Scientist: A tryptophan on one strand stands out at this site, which belongs to a DUF3253 domain-containing protein from Novosphingobium.

The target sequence is MKVDQRGARSEIVVDAELVNWMLVRDIDPFDHAKVRVRLAGQILKDRLGRFADRSWIITSPVRSRRHLIAAGAVVRTHGSTYRLLRRSDREDLELD

The starting design, a 79-residue minibinder, is SEEVRREVRENLEAVAYGQSLNNLEGALLAQQALNAYLGYTRSSSPEIRRDGYRKLRRVARRFGLSSAEELIEIADEVQ

Predicted structure:
Amino acid sequence: MKVDQRGARSEIVVDAELVNWMLVRDIDPFDHAKVRVRLAGQILKDRLGRFADRSWIITSPVRSRRHLIAAGAVVRTHGSTYRLLRRSDREDLELD
Amino acid sequence: SEEVRREVRENLEAVAYGQSLNNLEGALLAQQALNAYLGYTRSSSPEIRRDGYRKLRRVARRFGLSSAEELIEIADEVQ
Repeated sequence: MKVDQRGARSEIVVDAELVNWMLVRDIDPFDHAKVRVRLAGQILKDRLGRFADRSWIITSPVRSRRHLIAAGAVVRTHGSTYRLLRRSDREDLELD
Repeated sequence: SEEVRREVRENLEAVAYGQSLNNLEGALLAQQALNAYLGYTRSSSPEIRRDGYRKLRRVARRFGLSSAEELIEIADEVQ
């Protein structure tokens, strides 16, 4: 939809931002062939007031299996929606 | 010790209820424990249950607990 149309667009609610974030690959406990992806990172601007800025969190699994989990993206997890800021310099993690 | 059990419970609660983390490494270990716990307690597959128990034993040792059963007891209380 073109941006120049006023008032016709749905907005995606962003619940918080994540900085210094990384991917956490998490094997499904009921199907070892499936891998769930979580985010770990420092939360900012938590809309619900659950966490102080820069608190470390691990999210519930990402709902979308889109390939573009990158800085600047808005990512939906089963629990909340996050805007991703600067990615961590650490390597992504795998859970056994 | 009781301090070890309390620390383990705090890590499990942080991961299970989406709370802030004191220690990222401990929280990752706690996520492994909860996954293994679910496989052990809720899977109908004997193979998945056996694998879950094996992982619970490994994670319990890394937490400094004496047995898989000790970790299972804490996880039961968190659930």

How should I read the outcomes?

Colleague: Structures and binding effects alike are computed, and none has been checked by experiment. Each variant mutates the incumbent, the best binder so far, and is compared with it.

Scientist: Take A27F/L28W, in helix 2. A27 grazes target I58, while L28 rests against the target's V24, I58, L93 and L95.

Colleague: Predicted binding is sharply reduced, and no reliable bound arrangement emerges. Two aromatic side chains may overcrowd this hydrophobic patch, though neither can be blamed alone.

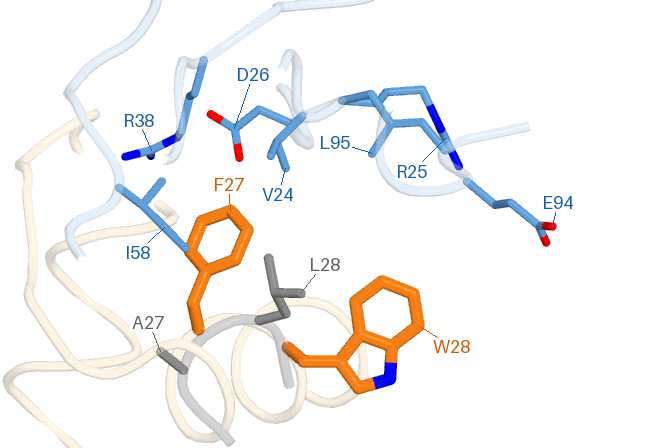
A27F/L28W near target V24, I58 and L95, with old side chains gray, new ones orange and target residues blue. Throughout, dashed lines are the polar contacts of just the one model drawn; the description keeps to bonds found in a majority of the models.

Scientist: What about L38K? That helix 2 leucine lies against target P29 and F30.

Colleague: It ranks about level, so the incumbent stays. Lysine keeps only F30, perhaps through its aliphatic stem, and the binder's contacts with target R36 and R38 disappear.

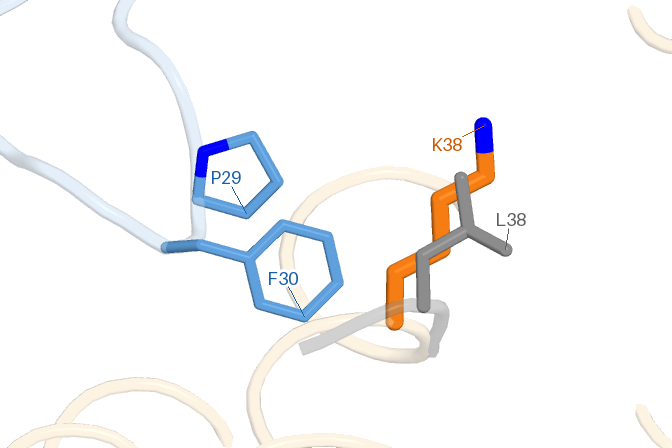
L38K beside target P29 and F30.

Scientist: And D51S, where the helix 3 aspartate meets target H32?

Colleague: Predicted binding is essentially unchanged, and the mutation is set aside. Serine hardly reaches H32, suggesting that this contact contributes little.

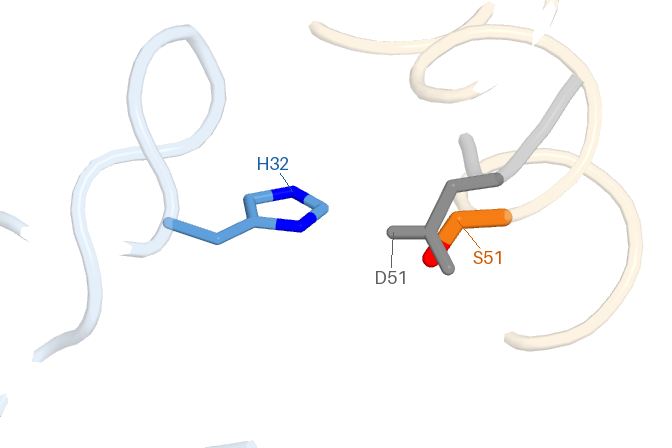
D51S beside target H32.

Scientist: L21A shortens a loop residue that touches target W56, I57 and I58 and shares a backbone hydrogen bond with W56.

Colleague: Computed binding holds steady, leaving the incumbent in place. Alanine loses the side-chain packing but retains the backbone bond, so the leucine seems dispensable.

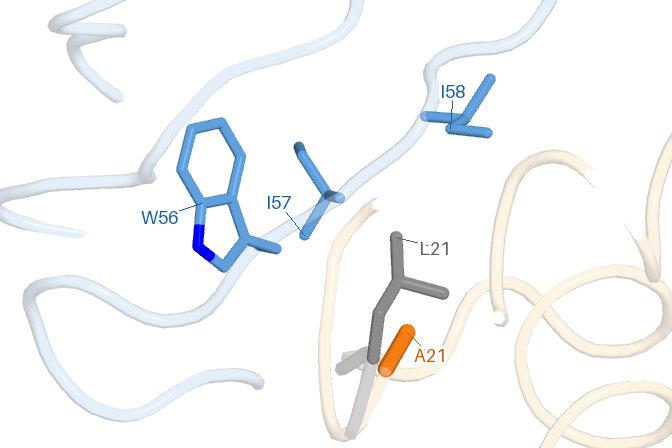
L21A with target W56, I57 and I58.

Scientist: How does A27Y fare, given alanine's faint contact with target I58?

Colleague: It ranks worse. Tyrosine reaches I58, but binder L21 loses its packing against that strand. The ring probably displaces its neighbor.

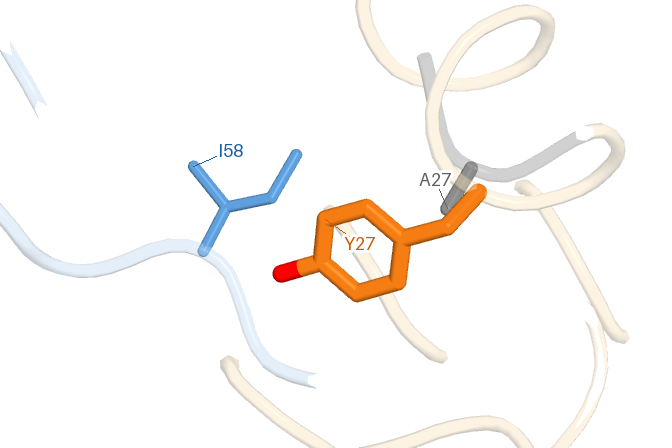
A27Y beside target I58.

Scientist: S20L changes a loop serine lying against target F51.

Colleague: The modelled interface deteriorates. Leucine still meets F51, but binder L21 and L24 lose target I58, even as A27 gains it. Extra bulk may shift the loop.

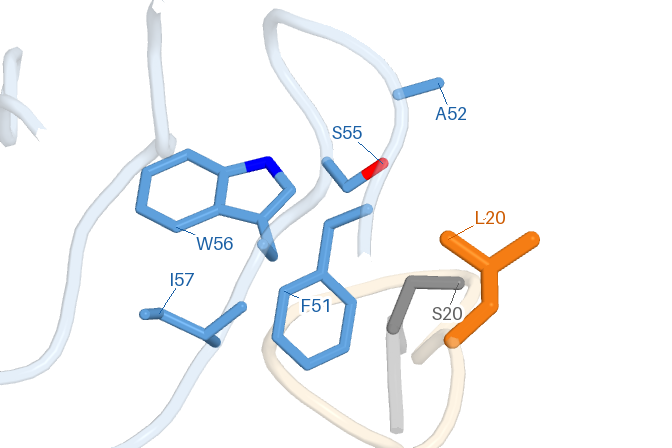
S20L with target F51, S55 and W56.

Scientist: Consider Q32D/R58Q. Q32 in helix 2 contacts target L95, and R58 in helix 3 forms a salt bridge with target D96.

Colleague: Computed binding drops steeply, with no dependable docked structure. Adding an acid and removing a positive charge near D96 could be unfavorable, but the two effects cannot be separated.

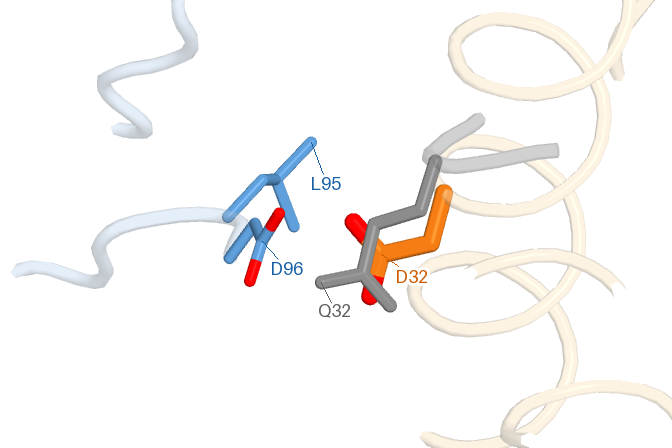
Q32D, from Q32D/R58Q, near target L95 and D96.

Scientist: And Q31T/L38F? Q31, in helix 2, touches target R38 and L95, while binder L38 touches target P29 and F30.

Colleague: The pair scores below the incumbent. Threonine keeps both partners, while phenylalanine keeps only F30. Binder K55 loses its salt bridge to target D96 and Q32 gains a hydrogen bond there, hinting at a shifted fit that either mutation could cause.

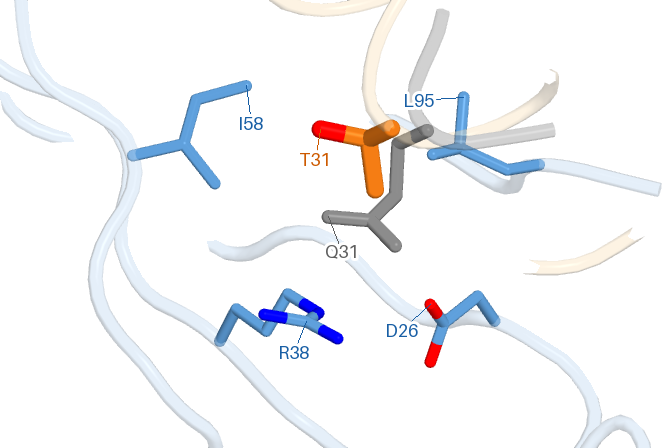
Q31T, from Q31T/L38F, with target R38 and L95.

Scientist: What happens with L21S? The leucine lies along target W56, I57 and I58, its backbone bonded to W56.

Colleague: Predicted binding is improved, and this becomes the incumbent. The backbone bond survives without the side-chain packing, and binder S20 gains a hydrogen bond to target S55. Since alanine made no difference, serine's polarity may help the loop settle.

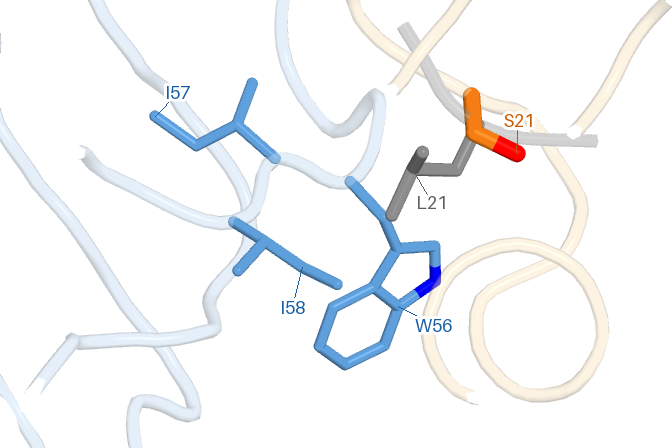
L21S with target W56, I57 and I58.

Scientist: L24V alters the helix 2 leucine resting on target W56.

Colleague: It ranks far worse, and no convincing complex forms in the model. Valine is shorter and branches near the backbone, so it may both miss the tryptophan and strain the helix.

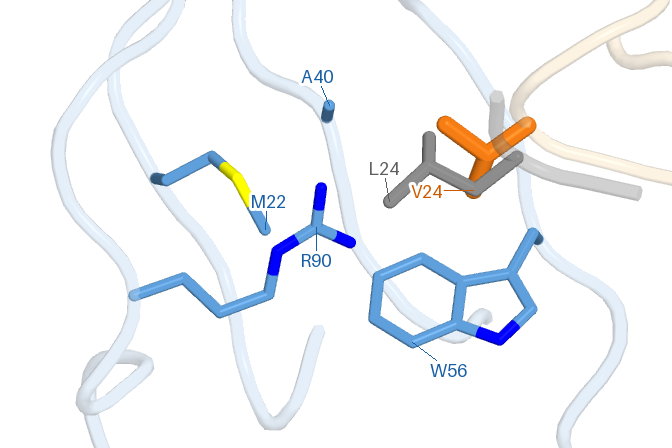
L24V among target M22, A40, W56 and R90.

Scientist: Then N22E/E25I? N22, in the loop, has no lasting target contact, and E25, in helix 2, makes a salt bridge with target R90.

Colleague: Computed binding goes down substantially. E22 only brushes target W56, I25 finds no stable partner, and binder S20 loses its bond to target S55. Losing the charge pair is a plausible cause, though it is not isolated.

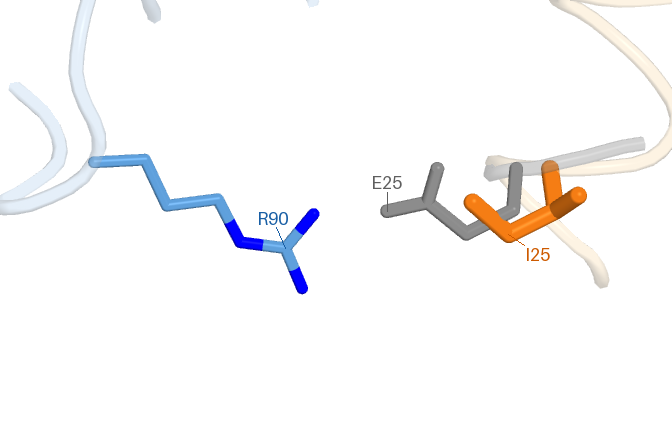
E25I, from N22E/E25I, beside target R90.

Scientist: In Q19A/L24M, loop residue Q19 skims target F51, and L24 sits against target W56.

Colleague: The variant scores far below the incumbent. A19 still skims F51, and methionine reaches target M22 and R90 as well as W56, but the bond from binder S20 to target S55 goes. The wider reach may disturb the loop, although Q19A could also be responsible.

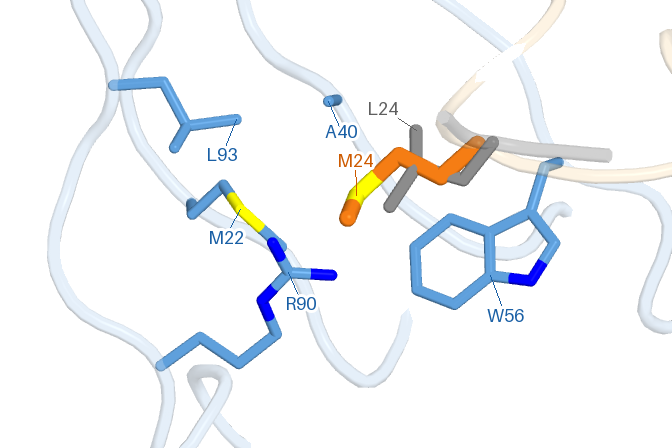
L24M, from Q19A/L24M, among target M22, W56 and R90.

Scientist: How about A27L, where alanine scarcely reaches target I58?

Colleague: The modelled interface improves, making this the incumbent, with L21S retained. L27 nestles against target W56, I57 and I58, which L21 once covered. Leucine seems to fill the space without an aromatic ring's bulk.

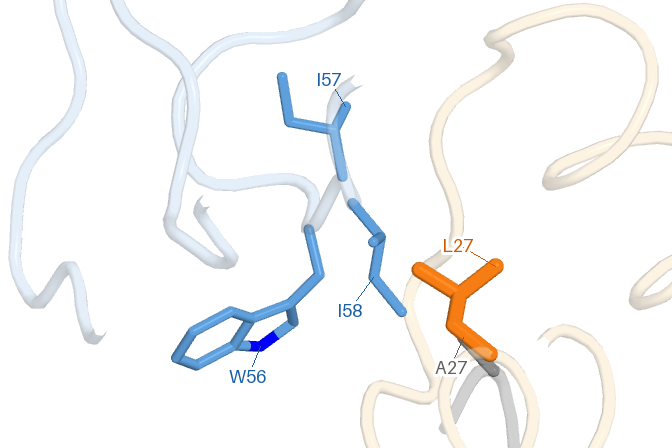
A27L with target W56, I57 and I58.

Scientist: S20Y replaces the serine that touches target F51 and hydrogen-bonds to target S55.

Colleague: Predicted binding is reduced. Tyrosine leans on S55 but loses both the bond and F51. As with leucine, the loop appears to accommodate a large side chain poorly here.

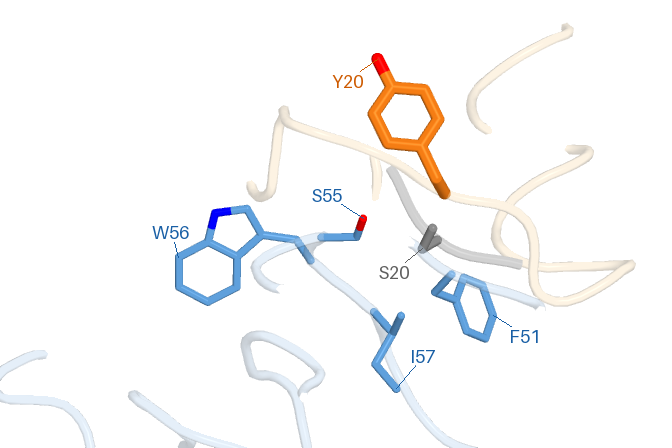
S20Y with target F51, S55 and W56.

Scientist: Take Q31R/D51S. Q31 contacts target R38 and L95, with a hydrogen bond to R38, and D51 meets target H32.

Colleague: This ranks better, and both mutations join the incumbent. R31 keeps both partners, while S51 only grazes H32. D51S alone was neutral in an earlier background, which points tentatively to the arginine. Yet it puts a positive charge beside target R38, so the contacts don't explain the gain.

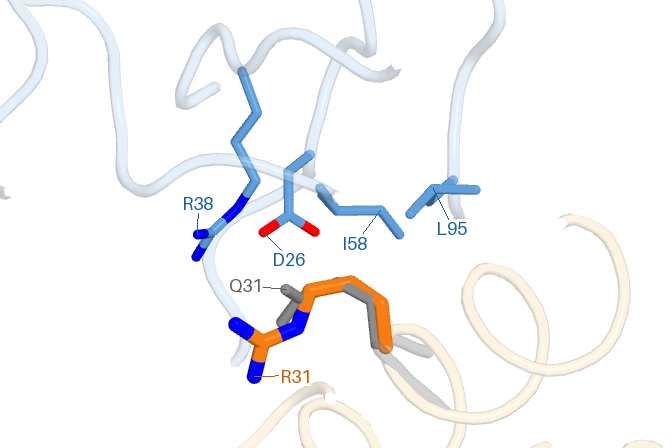
Q31R, from Q31R/D51S, with target D26, R38 and L95.

Scientist: And G18V/R31E? Loop residue G18 lightly touches target F51, and R31 lies against target L95 and the like-charged R38.

Colleague: Computed binding falls sharply. E31 forms a salt bridge with R38 and touches target I58 and L95, while V18 remains marginal at F51. Valine might restrict a loop that needs glycine, or nearby target D26 might repel glutamate. An attractive charge pair does not guarantee a better prediction.

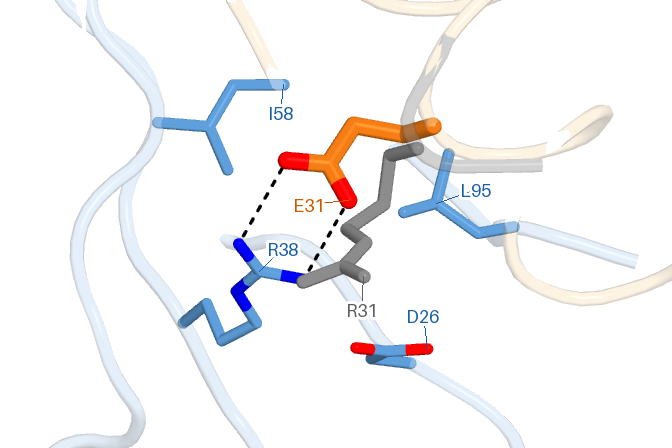
R31E, from G18V/R31E, with target D26, R38, I58 and L95.

Scientist: S20A removes the hydroxyl from the serine that contacts target F51 and bonds to target S55.

Colleague: It scores about the same, so serine stays. Alanine keeps F51 without the hydrogen bond, suggesting that small size matters more than that bond.

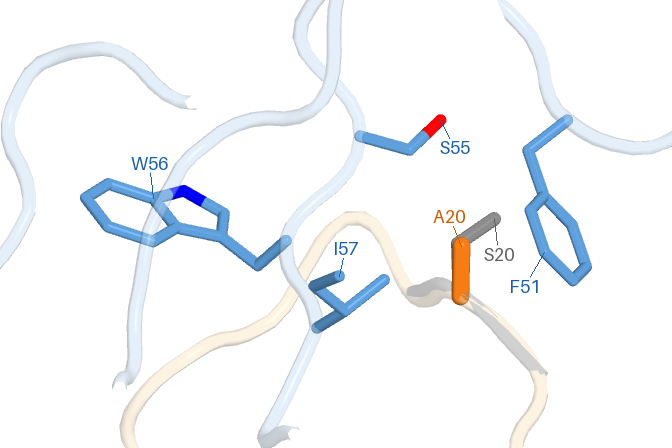
S20A with target F51 and S55.

Scientist: What of L27F, with leucine lying against target W56, I57 and I58?

Colleague: The modelled interface deteriorates badly. Phenylalanine touches the same residues, and binder L24 now reaches target R90. Like tyrosine, the rigid ring probably fits poorly, which a list of partners cannot show.

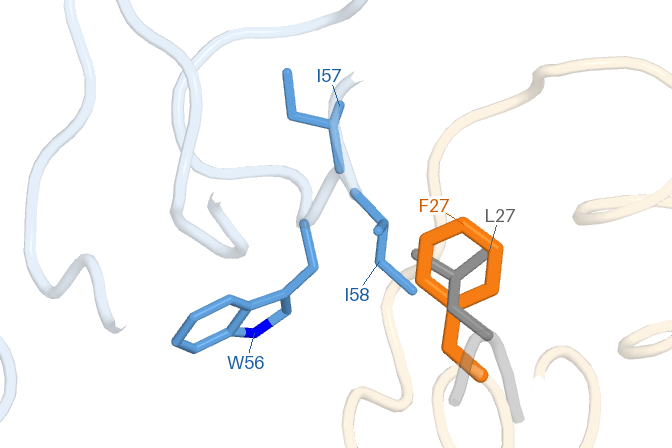
L27F with target W56, I57 and I58.

Scientist: Which design comes out best overall?

Colleague: The one carrying L21S/A27L/Q31R/D51S, which ranks far above the start and has a confidently predicted interface.

Its sequence is SEEVRREVRENLEAVAYGQSSNNLEGLLLARQALNAYLGYTRSSSPEIRRSGYRKLRRVARRFGLSSAEELIEIADEVQ

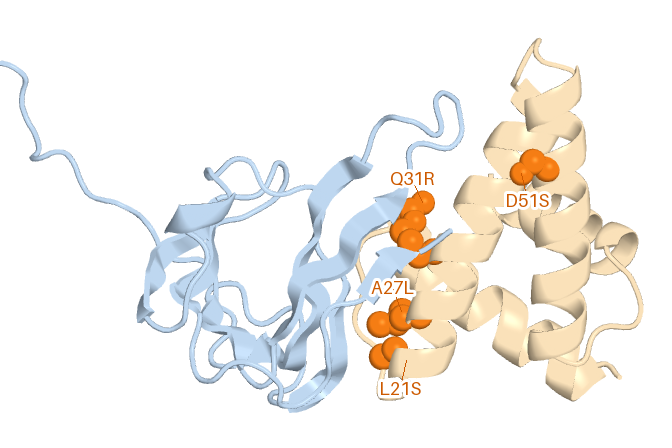
The final complex, with the target pale blue, the binder pale orange and side chains differing from the start as orange spheres.

Scientist: So what does this target want from a binder?

Colleague: The predictions favor leucines at binder positions 24 and 27, covering the target strand from W56 to I58. They also favor a small residue at 20, by target F51, and serine at 21, whose backbone bonds to W56.

Further along, binder L28, R31 and Q32 cover target L93, R38 and L95, and N35 hydrogen-bonds to target D26. Binder L38, R42, S43 and I48 surround target P29 and F30, and K55 meets target D96. Lysine at 38 and serine at 51 appear tolerated.

The models disfavor aromatics at 27, bulk at 20 and valine at 24. Keeping binder G18, E25, L28, Q32 and R58 also looks prudent, though that evidence comes only from paired mutations.